# Shaping an antibody Fv against a helix-turn-helix protein

The target was a helix-turn-helix domain-containing protein from Aurantimonadaceae, possibly a single domain of it: MTEAEAVSLKEAARRVRLSVDTIRRLNAKHGIGRQMGPRSPIEVSMPAVVMLRHGDLEALELLRLGRRQEPAVRRYLELAGSVQG

The starting binder was an antibody Fv, numbered sequentially along each chain: VH: QVQLLESGGKLVKPGGSLRLSCAASGFTLNTLGSIWIRQAPGKGLEWISYILPKTRVAIYADSLMGRFTISRDNAKNSLYLQMNSLRTEDTAVYYCARVDYEFENGIAVIDEFFHWGQGTLVTVSS VL: DIVMTQSPLSLPVTPGEPASISCRSSQSLVQSLGGTFLEWYLQKPGQSPQLLIYLVSNRASGVPDRFSGSGSGTDFTLKISRVEAEDAGVYYCMQSTHLPATFGGGTKVEIK

The predicted pose of the binder on its target:
Amino acid sequence: MTEAEAVSLKEAARRVRLSVDTIRRLNAKHGIGRQMGPRSPIEVSMPAVVMLRHGDLEALELLRLGRRQEPAVRRYLELAGSVQG
Amino acid sequence: QVQLLESGGKLVKPGGSLRLSCAASGFTLNTLGSIWIRQAPGKGLEWISYILPKTRVAIYADSLMGRFTISRDNAKNSLYLQMNSLRTEDTAVYYCARVDYEFENGIAVIDEFFHWGQGTLVTVSS
Amino acid sequence: DIVMTQSPLSLPVTPGEPASISCRSSQSLVQSLGGTFLEWYLQKPGQSPQLLIYLVSNRASGVPDRFSGSGSGTDFTLKISRVEAEDAGVYYCMQSTHLPATFGGGTKVEIK
Repeated sequence: MTEAEAVSLKEAARRVRLSVDTIRRLNAKHGIGRQMGPRSPIEVSMPAVVMLRHGDLEALELLRLGRRQEPAVRRYLELAGSVQG
Repeated sequence: QVQLLESGGKLVKPGGSLRLSCAASGFTLNTLGSIWIRQAPGKGLEWISYILPKTRVAIYADSLMGRFTISRDNAKNSLYLQMNSLRTEDTAVYYCARVDYEFENGIAVIDEFFHWGQGTLVTVSS
Repeated sequence: DIVMTQSPLSLPVTPGEPASISCRSSQSLVQSLGGTFLEWYLQKPGQSPQLLIYLVSNRASGVPDRFSGSGSGTDFTLKISRVEAEDAGVYYCMQSTHLPATFGGGTKVEIK
């Protein structure tokens, strides 16, 4: 994920209208977040969260594989970049 | 209960071709990815190929050198492996496997069922 | 391709004792989304492999809690807190962080 795509658990939860605990559980199940150090906050990929919110696991897999030019991925990169800002 | 069944394994000569099939029986599930894995006699596991169901994006182990093609028939929920220019080192039990998912409150959740078939033996020998 | 090195190759264990299996990758397995796609499989004699652990430390459904995974970067460990007779078989780690995915060479666990 790029630095522009990385968001806090709280910000992701706000943008997709889910609880923070739901975002944490999605990260545990799908591997969509990072923690830069043991005491650092968890950040998640906002496009990945949007894909999961839409139930699009194939797009998520393509994103994981680095297939960012696929139309199925690009639509979510735009959605995550334009939502709330 | 979902079961995966490979078929098509047999004895072939070097340079020959063979097509393996993998059929699902039981429930129809949402499939995220379909995989071929092989195991030569007395050896460890080797990942071969992976295909996604909608886009048909496919990835192969470099060792195959373009000799194998993975494909999927979504209507039949079937997975295939076309093997060409077979070599003696391709002798192995070939497993199909897949990752399925289900929806929980509108959110797709990986089912954690990583289903494996029982394998089909391919022998490449003169 | 990423090389996955397992140790030990063979591990005889008395029932009720702990076991530990190491897996080391030739490169970091932290991928761009932040996840580490490292898995552990068990292949019991005469059976297909079965998933035990995914994403380093998550137990697959139905896997007993005596199995635990840990590690980061290049060094990973599977632990069995108290080995039972049904745990005999060959254990494999696998990475899918960087495709093509690659398996470790296997660790044969034998019950004495």

The heavy chain met the target helix bearing L57, E58, E61 and L62. The light chain reached R64 on that helix and the stretch from A28 to G33, where another helix runs into a loop. All structures and outcomes here came from prediction and may not reflect real binding.

## Around target R64 and E61

The first mutant was light-chain T97S + H98Y. T97 had grazed target R64, and H98 had no lasting contact. Predicted affinity stood above that of the starting design, and this became the current lead. The new residues gained no contacts, but light-chain L33 now rested against target I32, suggesting an indirect effect on loop shape.

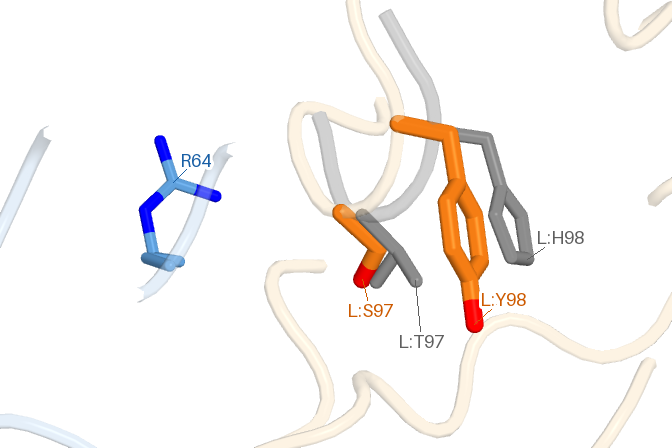
Light-chain T97S + H98Y near target R64, with old side chains gray, new ones orange and target residues blue. In every panel, a dashed line is a polar contact in that particular model; the text counts only contacts that most of the models share.

Heavy-chain L32G + Y50Q + Y101A + G106D came next. L32 and Y101 had covered target L57, Y50 had hydrogen-bonded to target E61, and G106 had brushed target L52. Modelled binding suffered greatly. The complex could not be placed reliably, perhaps because shrinking L32 and Y101 removed hydrophobic cover from L57.

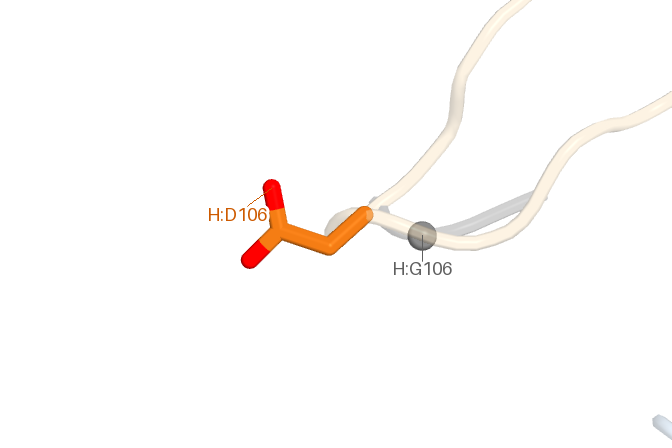
Heavy-chain G106D, with no target residue close enough to draw.

Heavy-chain Y50F + L52G joined light-chain Q31E + S97G. Y50 had bonded to target E61, and L52 had lain against target E58, E61 and L62. Q31 had hydrogen-bonded to the backbone of target R64, which S97 grazed. The mutant looked like a far worse binder in the model. Its position was uncertain; losing both the tyrosine hydroxyl and the leucine side chain may have loosened the hold on the helix.

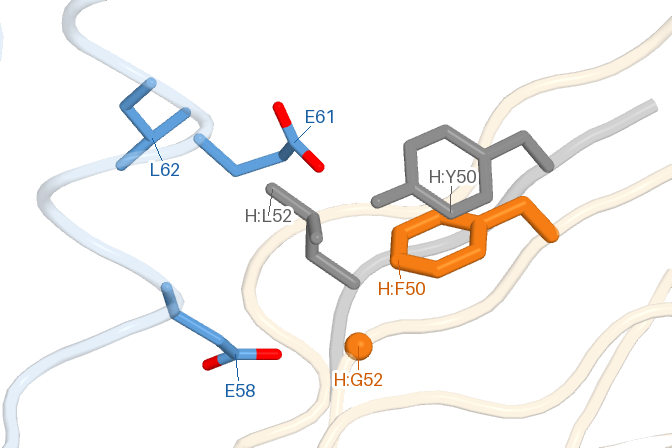
Heavy-chain L52G + Y50F beside target E58, E61 and L62.

## Target E58 and the G31–G33 loop

Heavy-chain P53A + light-chain G35Y replaced a proline against target E58 and a glycine bonded, backbone to backbone, to target G31. Predicted affinity fell far below the current lead's. No dependable arrangement emerged, possibly because such close backbone pairing left no room for a ring.

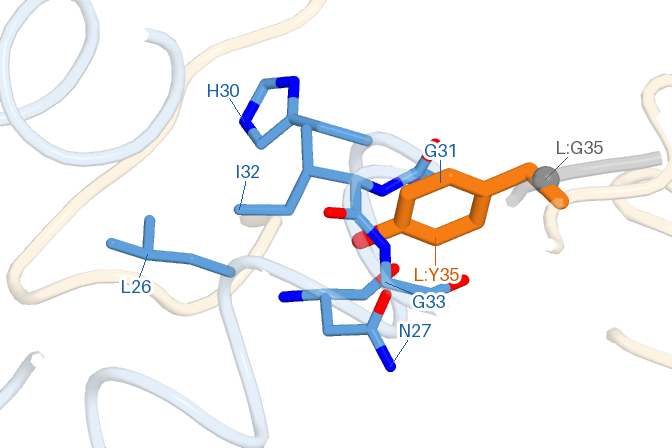
Light-chain G35Y laid onto the earlier design's pose, near target H30, G31, I32 and G33.

Heavy-chain P53G came with light-chain Q31D + A60F + S97T. P53 had touched target E58, Q31 and S97 had met target R64, and A60 had no steady partner. Computed binding suffered badly. The G53 backbone bonded to E58 and D31 formed a salt bridge with R64, but light-chain S96 lost its backbone bond to R64. The new charge pair apparently did not offset the losses.

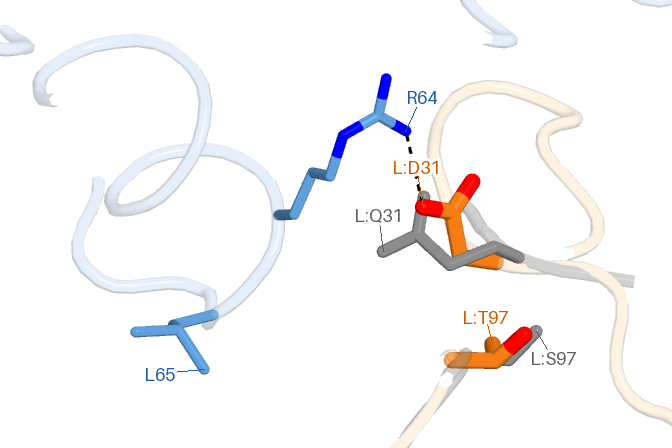
Light-chain Q31D + S97T near target R64 and L65.

Light-chain L33I + A101P altered a leucine nestled among target I32, L63 and R64 and backbone-bonded to G33, plus an alanine without steady contact. This looked like a much weaker binder in the prediction. I33 kept the leucine's partners, and heavy-chain L32 gained contact with target E58, so the contacts did not explain the drop.

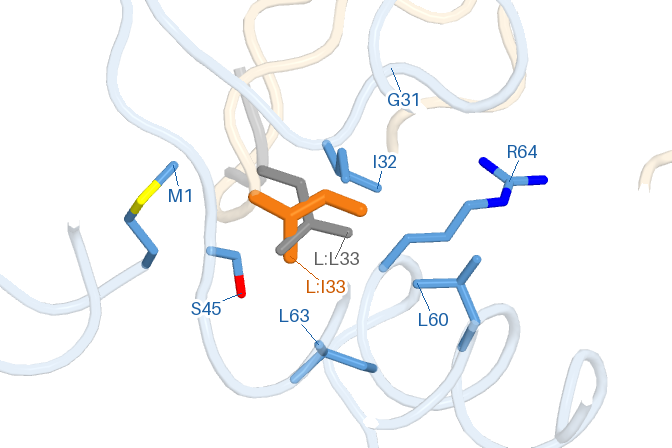
Light-chain L33I among target I32, L63 and R64.

Heavy-chain Y50F + L52F accompanied light-chain L33P + L55Q. Y50 and L52 had held the target helix around E61, L33 had paired with target G33, and L55 had covered target K29 to G31. Expected affinity stood far below the current lead's. F52 kept its partners, but F50 lost E61, and P33 lost G33, L63 and R64. Q55 bonded to the K29 backbone while light-chain N58 let go of target A28. Phenylalanine lacks the hydroxyl and proline the backbone NH, which probably explained the missing bonds at 50 and 33.

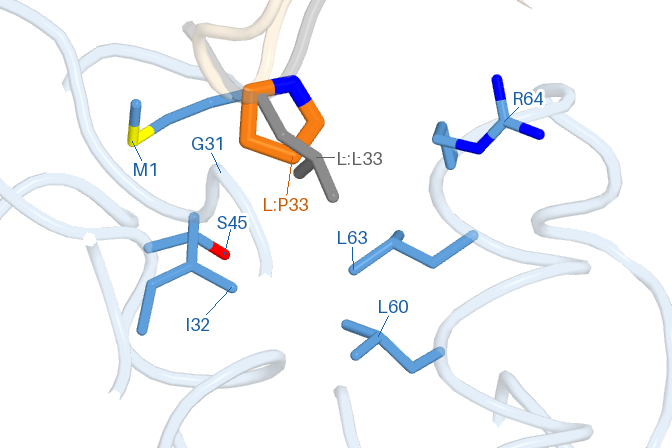
Light-chain L33P near target M1, I32 and S45.

## Target L57, H30 and their neighbours

Heavy-chain L32R + I59N joined light-chain Q31I + F37L. L32 had touched target L57, I59 had skimmed target L65 and R67, and Q31 and F37 had flanked target R64. Predicted binding deteriorated sharply. R32 formed a salt bridge with target E61 but approached the like-charged R64, and may have competed with heavy-chain Y50, whose E61 bond vanished. Light-chain L33 also lost its bond to target G33.

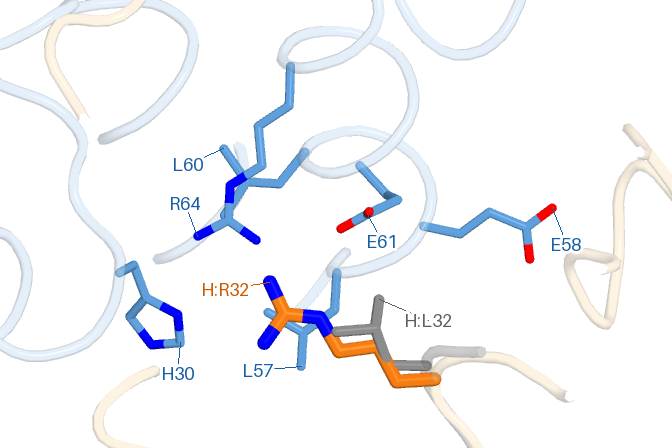
Heavy-chain L32R near target L57, E61 and R64.

In light-chain F37Y + L55Y, the original residues had lain against target R64 and K29 to G31, respectively. The modelled mutant looked like a worse binder than the current lead. Y37 added a hydrogen bond to the target H30 backbone, while Y55 touched only G31. The larger side chains may have fitted this turn less well.

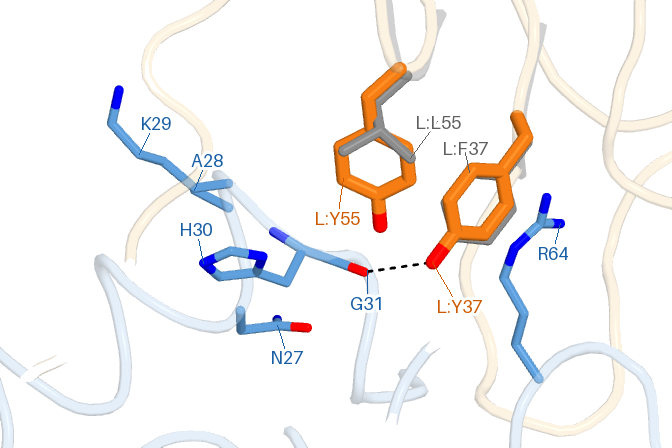
Light-chain L55Y + F37Y near target K29, H30, G31 and R64.

Heavy-chain L52T + D111E came with light-chain S32W + S96G. L52 had sat on the target helix, D111 had formed a salt bridge with target K29, and the backbones of S32 and S96 had bonded to target M1 and R64, respectively. Computed affinity lay far below the current lead's. The binding geometry was unresolved; lost hydrophobic contact at 52 or tryptophan's bulk could have contributed.

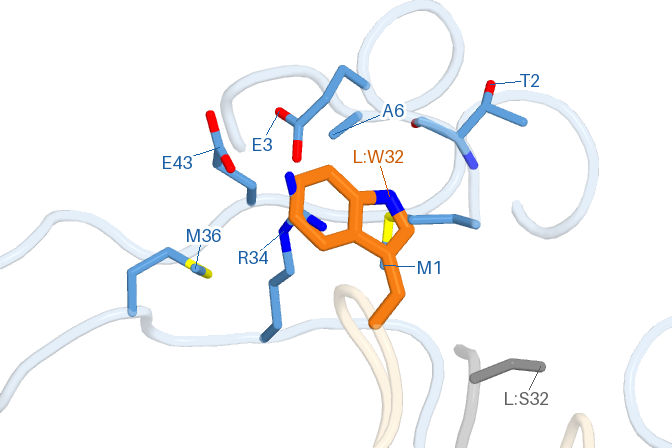
Light-chain S32W laid onto the earlier design's pose, near target M1, T2 and E3.

Heavy-chain Y101W + I110A was combined with light-chain G35A + L55P. Y101 had touched target L57, I110 target H30, G35 the target G31 backbone, and L55 target K29 to G31. Binding was predicted to suffer greatly. W101 kept L57, but A110 and P55 lost contact, and A35 touched G31 without bonding to it. Together these probably loosened the grip around H30.

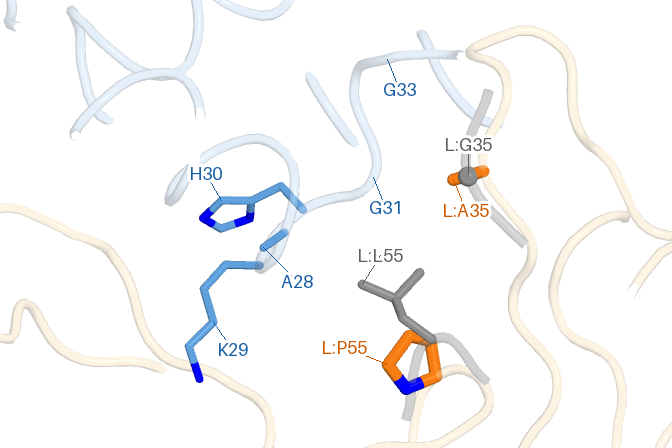
Light-chain L55P + G35A near target K29, H30 and G31.

## The hydrophobic patch at target I32 and L63

Heavy-chain P53A + light-chain L33I changed the proline beside target E58 and the leucine against target I32, L63 and R64. The model made this look like a poorer binder than the current lead. I33 retained its contacts, and the A53 backbone bonded to E58. Losing proline's rigidity may have cost more than that bond returned.

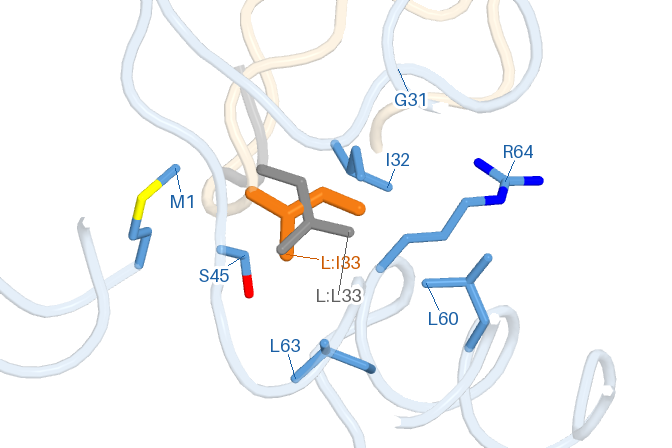
Light-chain L33I beside target I32, L63 and R64.

Heavy-chain A108K joined light-chain Q31S + L33I + L99Y. A108 had touched target L57, Q31 had bonded to the target R64 backbone, L33 had occupied the hydrophobic patch, and L99 had touched target L65. Predicted affinity stood above the current lead's, and all four changes were carried forward.

K108 reached the target G55 backbone, while Y99 hydrogen-bonded to target E61 and R64 and retained L65. S31 lost contact, but light-chain S32 took over bonding to the R64 backbone, and light-chain G35 added a bond to target G33. I33 kept its partners. The wider hydrogen-bond network plausibly helped, though no single change could be credited.

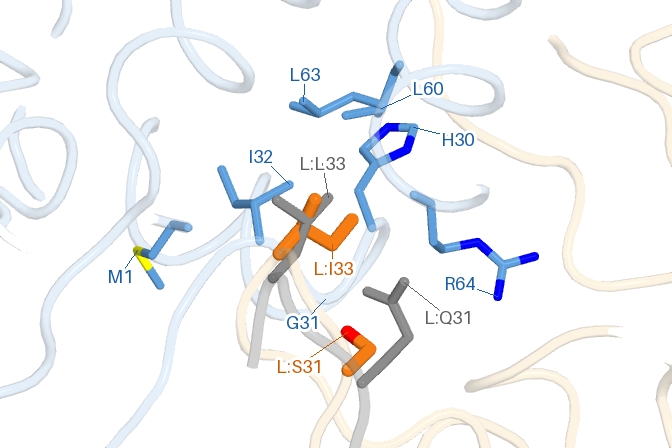
Light-chain L33I + Q31S near target I32, L63 and R64.

## The E58–L62 helix face and the K29–H30 edge

Heavy-chain L52V + light-chain F37L shrank side chains that had covered target E58, E61 and L62, and target H30, G31 and R64, respectively. Modelled binding suffered severely. V52 kept only E61 and L37 only R64, while heavy-chain K54 and T55 lost their hydrogen bonds to E58. Leucine's reach may have kept that loop seated.

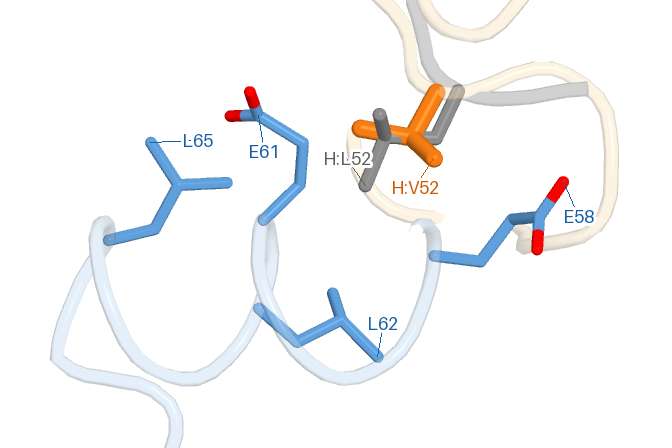
Heavy-chain L52V facing target E58, E61, L62 and L65.

Heavy-chain L52R + I107M replaced that same leucine and an isoleucine touching target L18. The mutant looked like a far worse predicted binder. M107 gained target L26 and R53, but R52 left the helix face, pairing with target E70 close to the positive R67. The hydrogen bonds from heavy-chain K54 and T55 to target E58 disappeared again, although K54 formed a salt bridge there. Arginine seemed a poor fit for this snug spot.

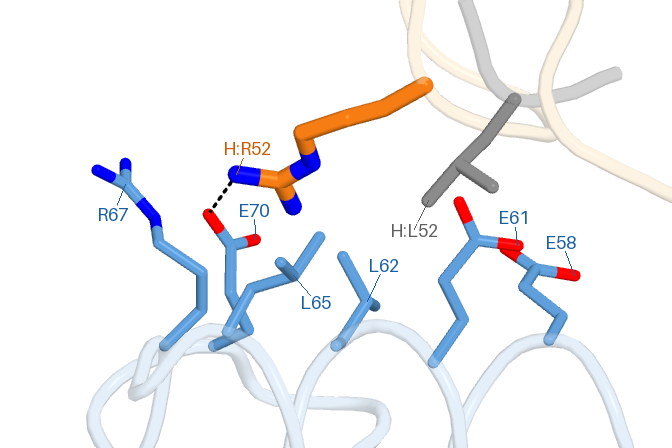
Heavy-chain L52R near target E58, L62, R67 and E70.

Heavy-chain Y50N + A58N + I110L came with light-chain G35D. Y50 had bonded to target E61, A58 had grazed target R67, I110 had touched target H30, and G35 had paired with the target G31 and G33 backbones. Expected affinity stood far below the current lead's. No trustworthy placement resulted; asparagine may have been too short for E61, and aspartate may have crowded the loop.

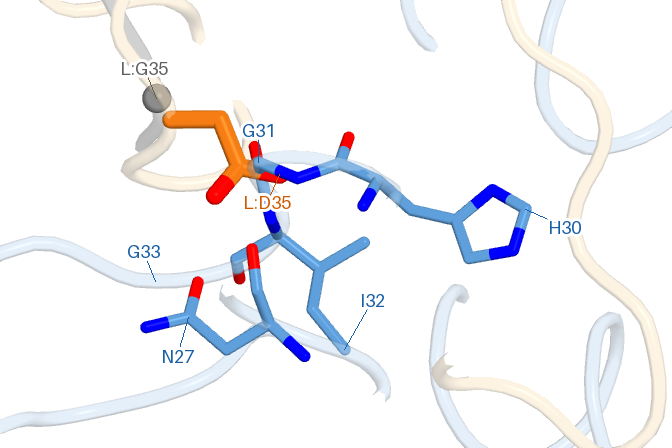
Light-chain G35D laid onto the earlier design's pose, near target G31, I32 and G33.

Heavy-chain I110P + E112D changed a residue against target H30 and a salt-bridge partner of target K29. Predicted binding was essentially unaffected, and the current lead stayed. P110 touched both K29 and H30, perhaps compensating for the shorter D112, which only grazed K29.

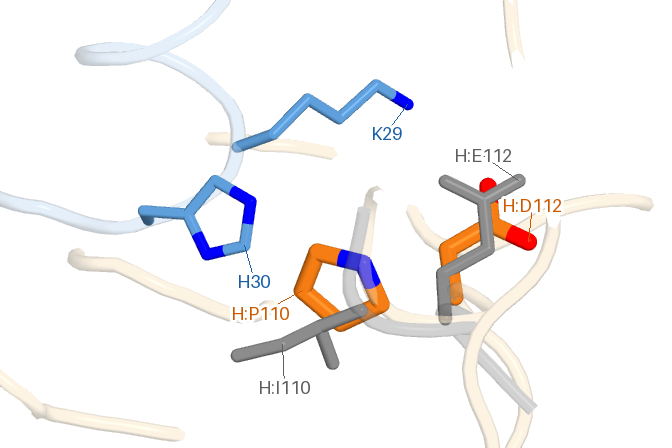
Heavy-chain I110P + E112D beside target K29 and H30.

## What this target wants

The best design carried heavy-chain A108K and light-chain Q31S + L33I + T97S + H98Y + L99Y, and was predicted to bind far better than the start: VH: QVQLLESGGKLVKPGGSLRLSCAASGFTLNTLGSIWIRQAPGKGLEWISYILPKTRVAIYADSLMGRFTISRDNAKNSLYLQMNSLRTEDTAVYYCARVDYEFENGIKVIDEFFHWGQGTLVTVSS VL: DIVMTQSPLSLPVTPGEPASISCRSSQSLVSSIGGTFLEWYLQKPGQSPQLLIYLVSNRASGVPDRFSGSGSGTDFTLKISRVEAEDAGVYYCMQSSYYPATFGGGTKVEIK

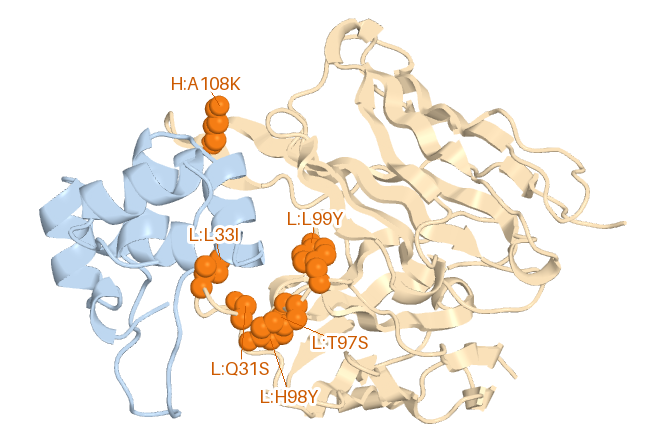
The whole final complex, with the target pale blue, the binder pale orange and side chains differing from the start as orange spheres.

Since changes always came in groups, these preferences are inferences. On the heavy chain, the predictions favored leucine at 52 and proline at 53 against the target helix, with K54 and T55 bonding to target E58. They favored tyrosine at 50 for target E61, hydrophobic cover for target L57 from 32 and 101, and lysine at 108 reaching target G55. The bond from heavy-chain E112 to target K29 seemed more negotiable.

On the light chain, they favored leucine or isoleucine at 33 against target I32 and L63, glycine at 35 for backbone pairing, phenylalanine at 37 against target R64, leucine at 55 beside target G31, and tyrosine at 99 bridging target E61 and R64.

They disfavored proline at light-chain 33, any side chain at light-chain 35, replacing heavy-chain Y50 or L52, and new salt bridges that came at the expense of established packing and hydrogen bonds.